Interviewer: The target is the OsmC family protein from Acinetobacter baumannii, and the binder is a nanobody.

Target sequence: MVNTAQAQSTSTPYRVTLTDPSGHQWFADEPTDKGGQDTAPNPVQLLLSALGACTTITLEMYANHKGIKIEHVQVDLALNPNGDPEAGQNNIERKITLKGEFTEDQHKRLLCTRQISQNPYPIRVLPS

Starting nanobody, numbered sequentially along the chain: EVQLVESGGGLVQAGGSLRLSCVASGISIEHEVLAWYRQPPGNERDWVATIEFLLTNYADSVKGRFTVSRDNAKNTLYLQMNSLEPEDTATYYCWDWMYEIWGQGTLVTVSS

Predicted structure:
């Protein structure tokens, strides 16, 4: 199945309806100091949330595969928290907080996943 | 059965380029956490690069010279290696995080 999504403007400036082929609906907006109504996340927050969701689900799939009980997964994300990068580059920091019963080896393996979150995320926005 | 098969290694002069391939079977790589590692002669296996979702991550020693990517239609992970140096000489392995599966490795030799 090909992953697709649709974004449509609404009668409210900067408020955007987002849908997928299964009929799920969500929204984007902008904060009021940018001319929006702050009724939904801005586009950057949606991007960060997608990575956060992927991280959370991947950890849950790993735990299920290994028979590990995870009580809680929290993923905190920030874009360029240490300042502006070079043009065409972005840094996404990802902090993962896990609660559950883990062996030292299991915890180390989850730390390897955390290493992925610390490097620059090169968003090469070329003609889409 | 999940398998990873690397190819594309060989002998190359310093400053040259190579592209390694890792063909997966038994899984779709589109949503997998995949990585490249390398083992220099007589040394431990070192992390090189990882791809997860749309995010890529690189060891400092290869940043700016190596690029990881995937082709979902061919179910293949790539490592493009540019500006190769003799210290890049190693057996290169691809690795799947979920299944903890390694490929057999492909040897890269960079001559001065």
């Amino acid at each position: 199945m090909v992953n697709t999504a649709q974004a449509q403007s609404t009668s409210t400036p900067y408020r955007v309806t987002l849908t997928d082929p299964s009929g799920h609906q969500w929204f984007a907006d902008e904060p009021t100091d940018k001319g929006g109504q702050d009724t939904a996340p801005n586009p950057v927050q949606l991007l960060l949330s997608a990575l956060g969701a992927c991280t959370t689900i991947t950890l849950e799939m790993y735990a299920n595969h290994k028979g590990i009980k995870i009580e809680h997964v929290q993923v905190d994300l920030a874009l360029n928290p240490n300042g502006d990068p070079e043009a065409g580059q972005n840094n996404i920091e990802r902090k993962i907080t896990l609660k559950g019963e883990f062996t030292e080896d299991q915890h180390k393996r989850l730390l390897c996943t955390r290493q992925i979150s610390q490097n620059p995320y090169p968003i090469r926005v070329l003609p889409s | 059965e999940v398998q990873l098969v690397e190819s594309g290694g060989g002998l190359v002069q310093a400053g040259g380029s190579l592209r390694l391939s890792c063909v997966a079977s038994g899984i779709s790589i589109e949503h997998e956490v995949l990585a490249w590692y390398r083992q220099p002669p007589g040394n431990e296996r070192d992390w090189v690069a990882t791809i997860e979702f749309l995010l890529t991550n690189y060891a400092d020693s290869v940043k700016g010279r190596f690029t990881v990517s995937r082709d979902n239609a061919k179910n293949t992970l790539y490592l493009q290696m540019n500006s190769l140096e003799p210290e890049d000489t190693a057996t290169y392995y691809c690795w799947d995080w979920m299944y903890e599966i390694w490929g057999q490795g492909t040897l890269v030799t960079v001559s001065s």

Every structure and every effect discussed here is computed, not measured: each verdict rests on how a structure prediction model scores the interface.

Round one is E52K/L55M, both in CDR2. What do the old residues do?

Designer: Glu52 forms a salt bridge with the target's Arg94, and Leu55 rests against Leu51 and Ile116. With both replacements, predicted binding is reduced, so the starting design remains the reference. The model doesn't place either new side chain reliably. A likely factor is charge: Lys52 would bring a positive group toward a positive arginine.

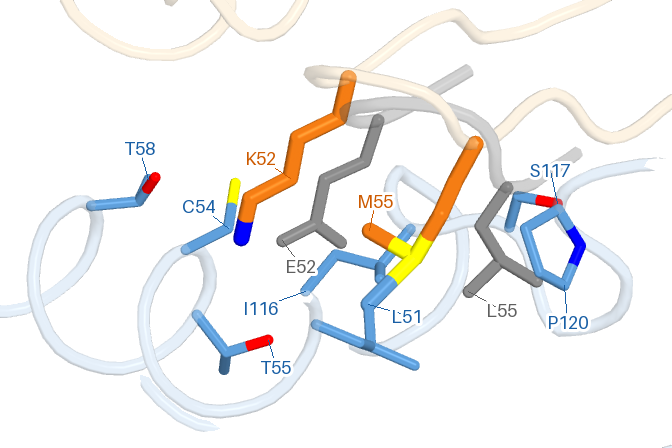
E52K and L55M in close-up, with the old side chains gray, the new ones orange and target residues including Leu51 and Ile116 blue. These views use one predicted model apiece and draw its polar contacts as dashes; the text counts only contacts that most of the models share.

Interviewer: Next comes F53V/N57S, again in CDR2.

Designer: Phe53 lies against the target's Ala50, Leu51 and Cys54. Asn57 touches Ile116, and its side chain hydrogen-bonds to the backbone of Gln115. Predicted binding is essentially unchanged, and the reference stays. Val53 keeps only Cys54, while Ser57 has no lasting contact. The binder shifts, though, and its Leu54 now meets Ala50 and Leu51, which may offset what the smaller side chains give up.

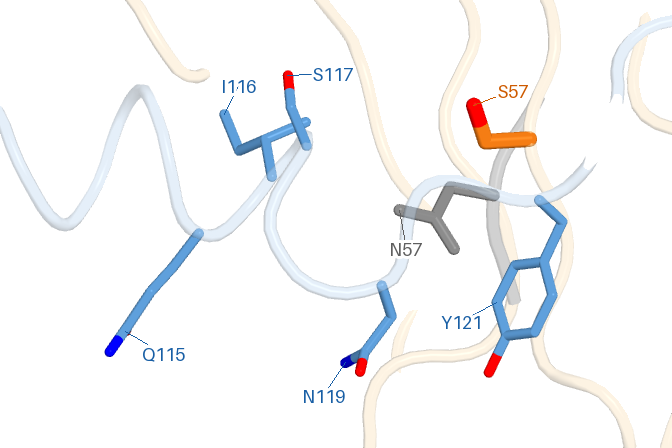
N57S in close-up, with target residues Gln115, Ile116 and Ser117 among those drawn.

Interviewer: Round three spreads out: V33P in CDR1, T56M in CDR2 and M98V in CDR3.

Designer: Val33 only grazes the target's Thr58, and Thr56 has slight contact with Asn119 and Pro122. Met98 sits against Met61 and Tyr62. Together, the replacements are predicted to improve binding, and all three enter the reference. Pro33 now rests firmly on Thr58, Met56 just brushes Pro122, and Val98 keeps Met61 but not Tyr62. The firmer contact at Thr58 may help, but the round can't separate the three.

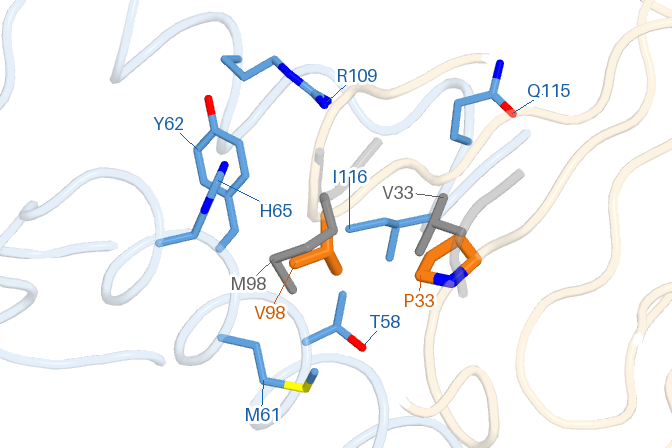
M98V and V33P in close-up, near target residues Thr58, Met61 and Tyr62.

Interviewer: Now two CDR3 neighbors, W97R/V98M.

Designer: Trp97 covers the target's Thr58, Tyr62 and Arg109, and its backbone hydrogen-bonds to Arg109. Val98 touches Met61. The variant scores below the reference, which is kept. Neither new side chain settles into a dependable position. Arg97 would replace a broad aromatic surface with a positive charge near Arg109, a plausible source of repulsion.

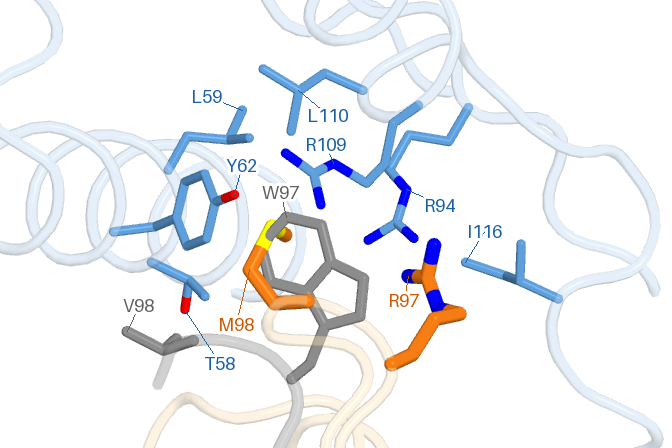
W97R and V98M in close-up, with target residues Thr58, Tyr62 and Arg109 among those shown.

Interviewer: What about F53W in CDR2 with E100Y in CDR3?

Designer: Phe53 contacts Ala50, Leu51 and Cys54 of the target. Glu100 makes salt bridges with Lys66 and Arg109 and also touches Tyr62. Predicted affinity falls sharply, so neither replacement is carried forward. No contacts can be read with confidence for the variant. Tyrosine lacks the negative charge that pairs with those two basic residues, which may explain the loss, though the effect of Trp53 isn't isolated.

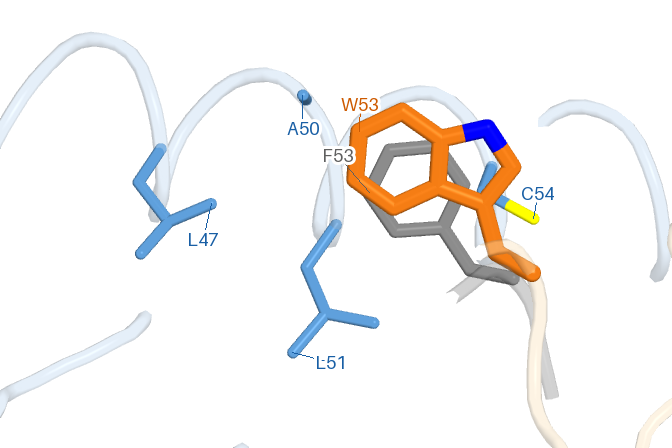
F53W in close-up, facing target residues Leu47, Ala50, Leu51 and Cys54.

Interviewer: Round six joins L55Q in CDR2 to W97R/V98A in CDR3.

Designer: In the reference, Leu55 meets the target's Leu51 and Tyr121, Trp97 spans Thr58, Tyr62 and Arg109, and Val98 touches Met61. The trio is predicted to weaken binding severely, and the reference stands. None of the new side chains has a trustworthy placement. The common thread may be lost nonpolar surface, since Gln55 is polar, Arg97 charged and Ala98 smaller.

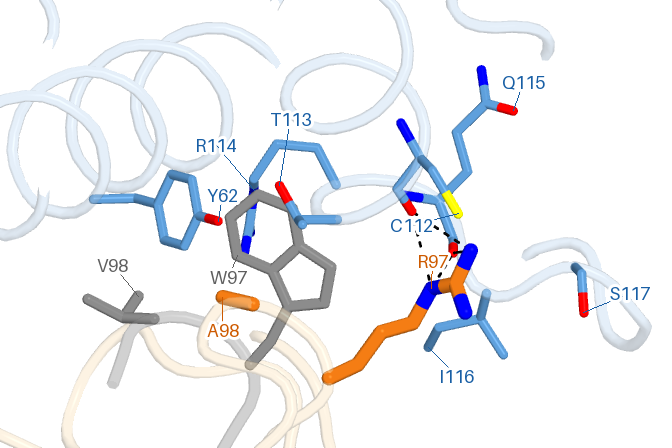
W97R and V98A in close-up, with target residues Tyr62, Cys112 and Arg114 among those drawn.

Interviewer: Then E30F in CDR1 and E100D in CDR3.

Designer: Glu30 hydrogen-bonds to the target's Asn3, while Glu100 holds its salt bridges with Lys66 and Arg109. Predicted binding is improved, and both replacements join the reference. Phe30 has only light contact with Asn3. Asp100 preserves both salt bridges, Trp95 gains contact with Arg109, and the backbone of Tyr99 now hydrogen-bonds to His65. Keeping the negative charge at 100 probably matters, but the gain belongs to the pair.

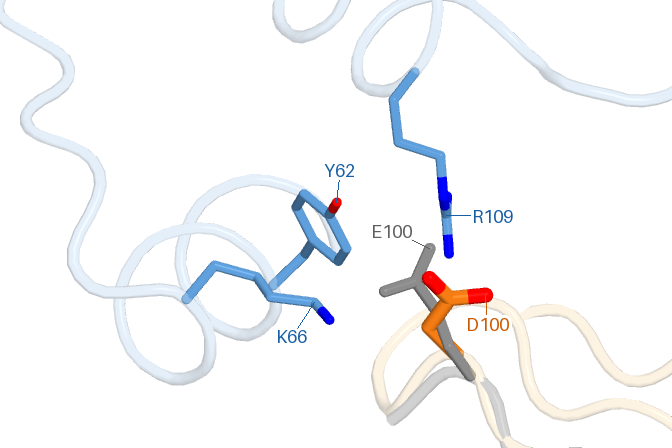
E100D in close-up, beside target residues Tyr62, Lys66 and Arg109.

Interviewer: Round eight has four: F30L/E32Y in CDR1, L55V in CDR2 and D100L in CDR3.

Designer: Phe30 and Glu32 touch the target only lightly, at Asn3 and Thr58. Leu55 rests on Leu51, and Asp100 bridges Lys66 and Arg109. The set scores far below the reference, which doesn't change. The model gives no reliable position for any of the four. Leu100 cannot form a salt bridge, so two basic target residues probably lose their partner.

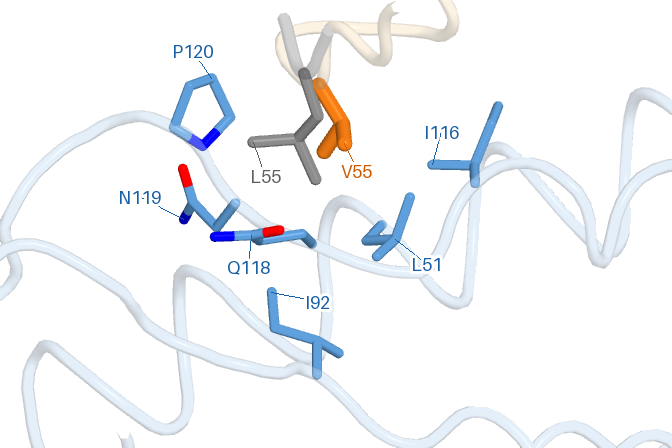
L55V in close-up, near target residues Leu51, Ile92 and Ile116.

Interviewer: And N57S in CDR2 with V98Y/D100Q in CDR3?

Designer: Asn57 is now in marginal contact with the target's Ile116 and Ser117. Val98 sits on Thr58 and Met61, and Asp100 keeps its two salt bridges. Predicted affinity falls, and the reference is retained. Tyr98 does gain contacts with Tyr62 and His65, plus a side-chain hydrogen bond to the backbone of Met61. Gln100, however, only skims Tyr62 and Arg109, Pro33 loses Thr58, and Trp95 loses Arg109. Loss of the charge at 100 may outweigh what Tyr98 adds.

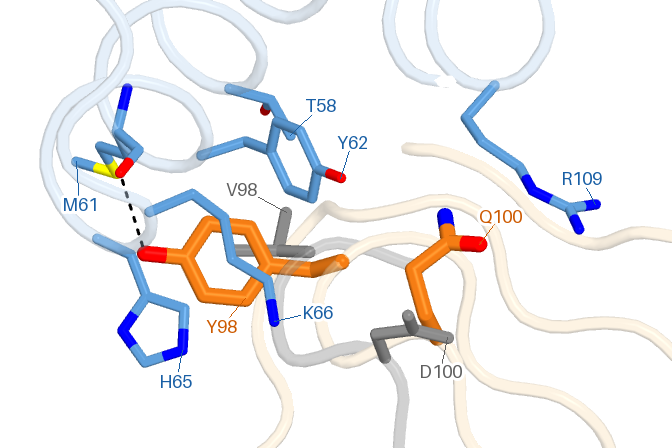
V98Y and D100Q in close-up, with target residues Met61, Tyr62, Lys66 and Arg109 among those drawn.

Interviewer: Round ten is E52D/L55I in CDR2 and V98T/D100P in CDR3.

Designer: Glu52 pairs with the target's Arg94, Leu55 touches Leu51, Val98 meets Thr58 and Met61, and Asp100 bridges Lys66 and Arg109. The combination is predicted to impair binding badly, so the reference holds. No new contact can be assigned with confidence. Asp52 keeps its charge, whereas Pro100 has none, which makes position 100 the likelier weak point.

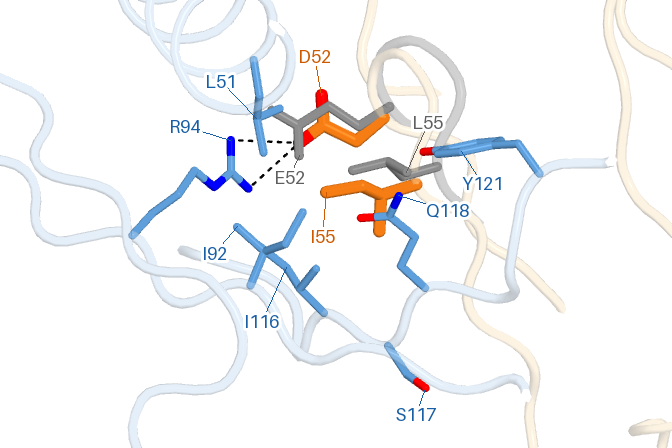
E52D and L55I in close-up, with target residues Leu51, Ile92 and Arg94 among those shown.

Interviewer: Now T50S/F53R/N57G in CDR2, plus W97Y in CDR3.

Designer: Thr50 and Asn57 have only faint contacts here, and Phe53 lies on the target's Ala50. Trp97 does much more: it covers Thr58, Leu59, Tyr62, Arg109 and Leu110, and its side chain hydrogen-bonds to the backbone of Cys112. Predicted binding is greatly reduced, and nothing carries over. The variant's contacts are too uncertain to describe. Arg53 would put a charge against a nonpolar patch, and Tyr97 is smaller than tryptophan; either could contribute.

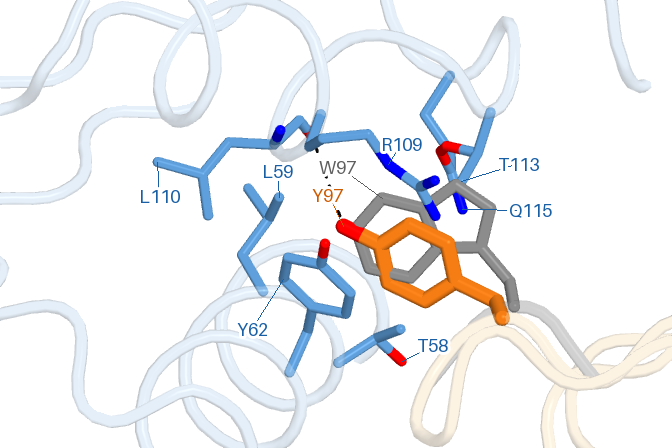
W97Y in close-up, against target residues Thr58, Leu59, Tyr62 and Leu110.

Interviewer: Next is T50S/N57T in CDR2 with W95I/W97T in CDR3.

Designer: Thr50 and Asn57 are still peripheral. Trp95 rests on the target's Arg109, and Trp97 has the broad contacts just described. Predicted affinity falls steeply, leaving the reference in place. Again, the new side chains can't be positioned confidently. Two large aromatic surfaces disappear at once, a reasonable explanation, though it doesn't say which tryptophan matters more.

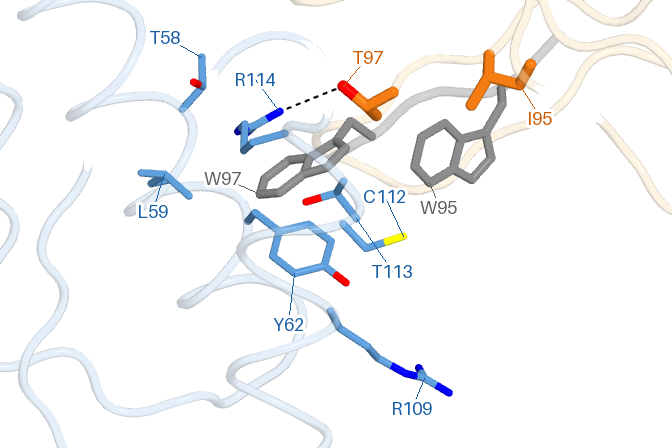
W97T and W95I in close-up, with target residues Leu59, Tyr62, Arg109 and Cys112 among those drawn.

Interviewer: Round thirteen is V98R/Y99F, both in CDR3.

Designer: Val98 touches the target's Thr58 and Met61. Tyr99 lies against His65, and its backbone hydrogen-bonds there too. The pair scores far below the reference, which is unchanged. Neither replacement has a dependable modelled position. Arg98 would set a positive charge beside nonpolar Met61, a likely handicap; the share due to Phe99 is unknown.

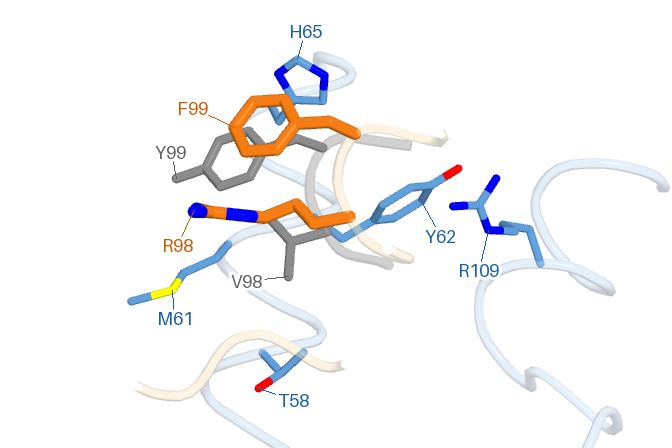
V98R and Y99F in close-up, near target residues Met61, Tyr62 and His65.

Interviewer: Then four more: E32L/L34Y in CDR1 and E52D/F53W in CDR2.

Designer: Glu32 grazes the target's Thr58, and Leu34 has no steady contact. Glu52 pairs with Arg94, and Phe53 lies on Ala50. This set is predicted to strengthen binding, and all four replacements enter the reference. Asp52 now bridges both Arg94 and Arg114, while Trp53 covers Ala50, Leu51 and Cys54. Leu32 remains lightly placed, and Tyr34 gains nothing steady. The binder shifts, bringing Pro33 to Arg114 and framework Trp47 to Thr113 and Ile116, while the Tyr99 backbone bond is lost. Trp53's larger nonpolar surface may help, but the four aren't separated.

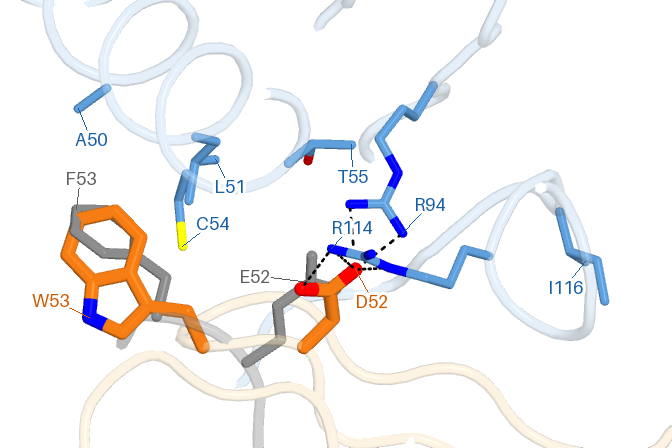
E52D and F53W in close-up, with target residues Ala50, Leu51, Arg94 and Arg114 among those drawn.

Interviewer: What of L55N in CDR2 with W97Q in CDR3?

Designer: Leu55 now contacts the target's Leu51, Ile92, Arg94 and Gln118. Trp97 touches Leu59, Tyr62, Leu110 and Arg114, with its hydrogen bonds to Arg109 and Cys112 intact. Predicted binding is drastically reduced, and the reference stays as it is. The model offers no clear view of the new contacts. Both replacements put polar side chains where nonpolar surface was buried, which probably costs contact.

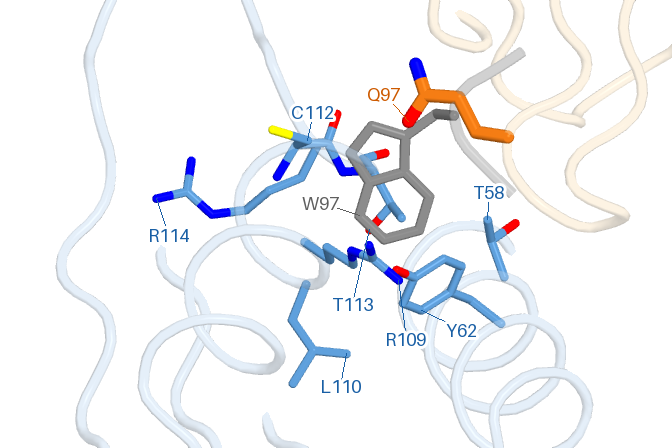
W97Q in close-up, with target residues Tyr62, Leu110, Cys112 and Arg114 among those shown.

Interviewer: Round sixteen is F30D/H31F, in CDR1.

Designer: Phe30 rests on the target's Asn3, and His31 on Cys54. Predicted affinity rises, and both replacements are adopted into the reference. Asp30 only glances off Asn3, but Phe31 reaches Cys54, Ile57, Thr58 and Met61. A nonpolar ring suits that largely nonpolar surface, so Phe31 is the likelier contributor, though the two were not tested apart.

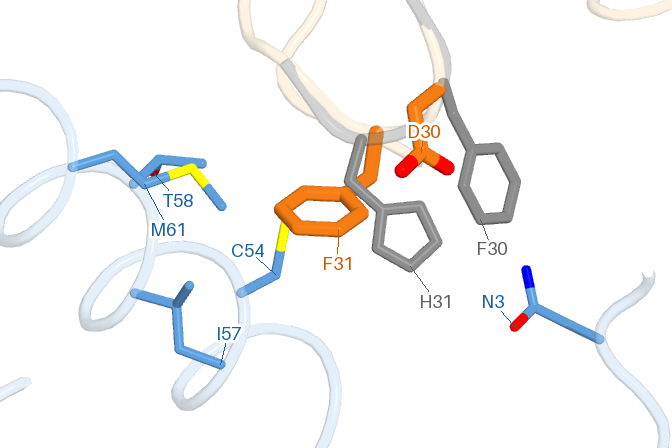
H31F and F30D in close-up, near target residues Asn3, Cys54, Ile57 and Met61.

Interviewer: And L55G/N57D, in CDR2?

Designer: Leu55 lies against the target's Leu51, Ile92 and Arg94, and Asn57 touches Ile116. The double replacement scores far below the reference and isn't kept. Neither residue's new contacts can be trusted. Glycine has no side chain to cover Leu51 and Ile92, a probable cause, while the effect of Asp57 can't be separated.

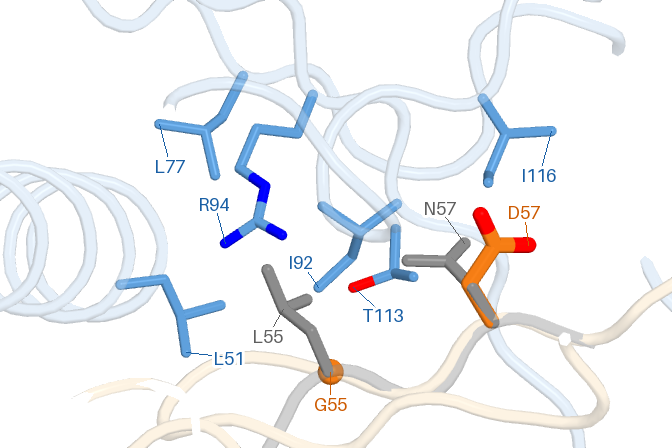
L55G and N57D in close-up, the variant laid onto the earlier design's pose, with target residues Leu51, Ile92 and Ile116 among those drawn.

Interviewer: So which design is best overall?

Designer: The one from round sixteen, which is predicted to bind far better than the start. Its sequence is: EVQLVESGGGLVQAGGSLRLSCVASGISIDFLPYAWYRQPPGNERDWVATIDWLLMNYADSVKGRFTVSRDNAKNTLYLQMNSLEPEDTATYYCWDWVYDIWGQGTLVTVSS

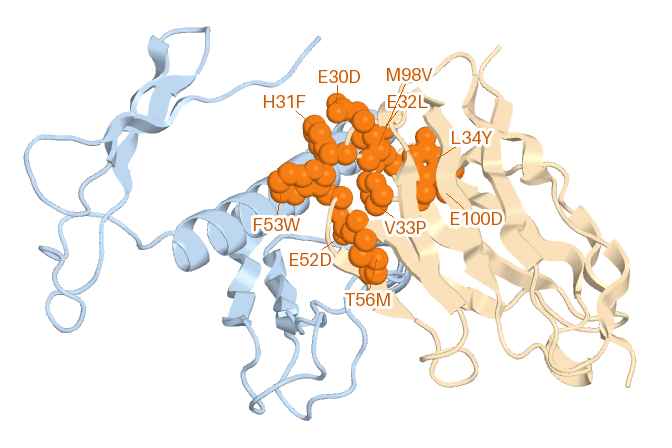
The whole final complex, with the target pale blue, the nanobody pale orange and the side chains that differ from the start as orange spheres.

Interviewer: What does this target want from a binder?

Designer: The predictions favor nonpolar bulk in the middle and negative charge at two edges. Trp97 is the broadest anchor, covering Leu59, Tyr62, Leu110 and Arg114. Arginine, tyrosine, threonine and glutamine there all came in losing combinations, so tryptophan is the safest choice, even though none was tested alone.

Leu55 follows the same pattern against Leu51, Ile92 and Arg94: methionine, glutamine, valine, isoleucine, asparagine and glycine all appeared in weaker sets. At 53, a large aromatic looks suitable beside Ala50, Leu51 and Cys54. Tryptophan sits in both a losing and a winning set, valine made little difference, and arginine came with a large loss. Phe31 extends the nonpolar contact to Ile57 and Met61.

The charged positions are 100, facing Lys66 and Arg109, and 52, facing Arg94 and Arg114. Aspartate or glutamate suits both. Every uncharged replacement at 100 accompanied a loss, as did lysine at 52.

At 98, valine is favored next to Met61 and Tyr62; larger, smaller, polar and charged alternatives all fared worse in company. Position 30 shows no clear preference. The advice, then, is to keep the tryptophan and leucine anchors, match the target's basic residues with acids, and avoid placing positive or polar side chains against its nonpolar patch.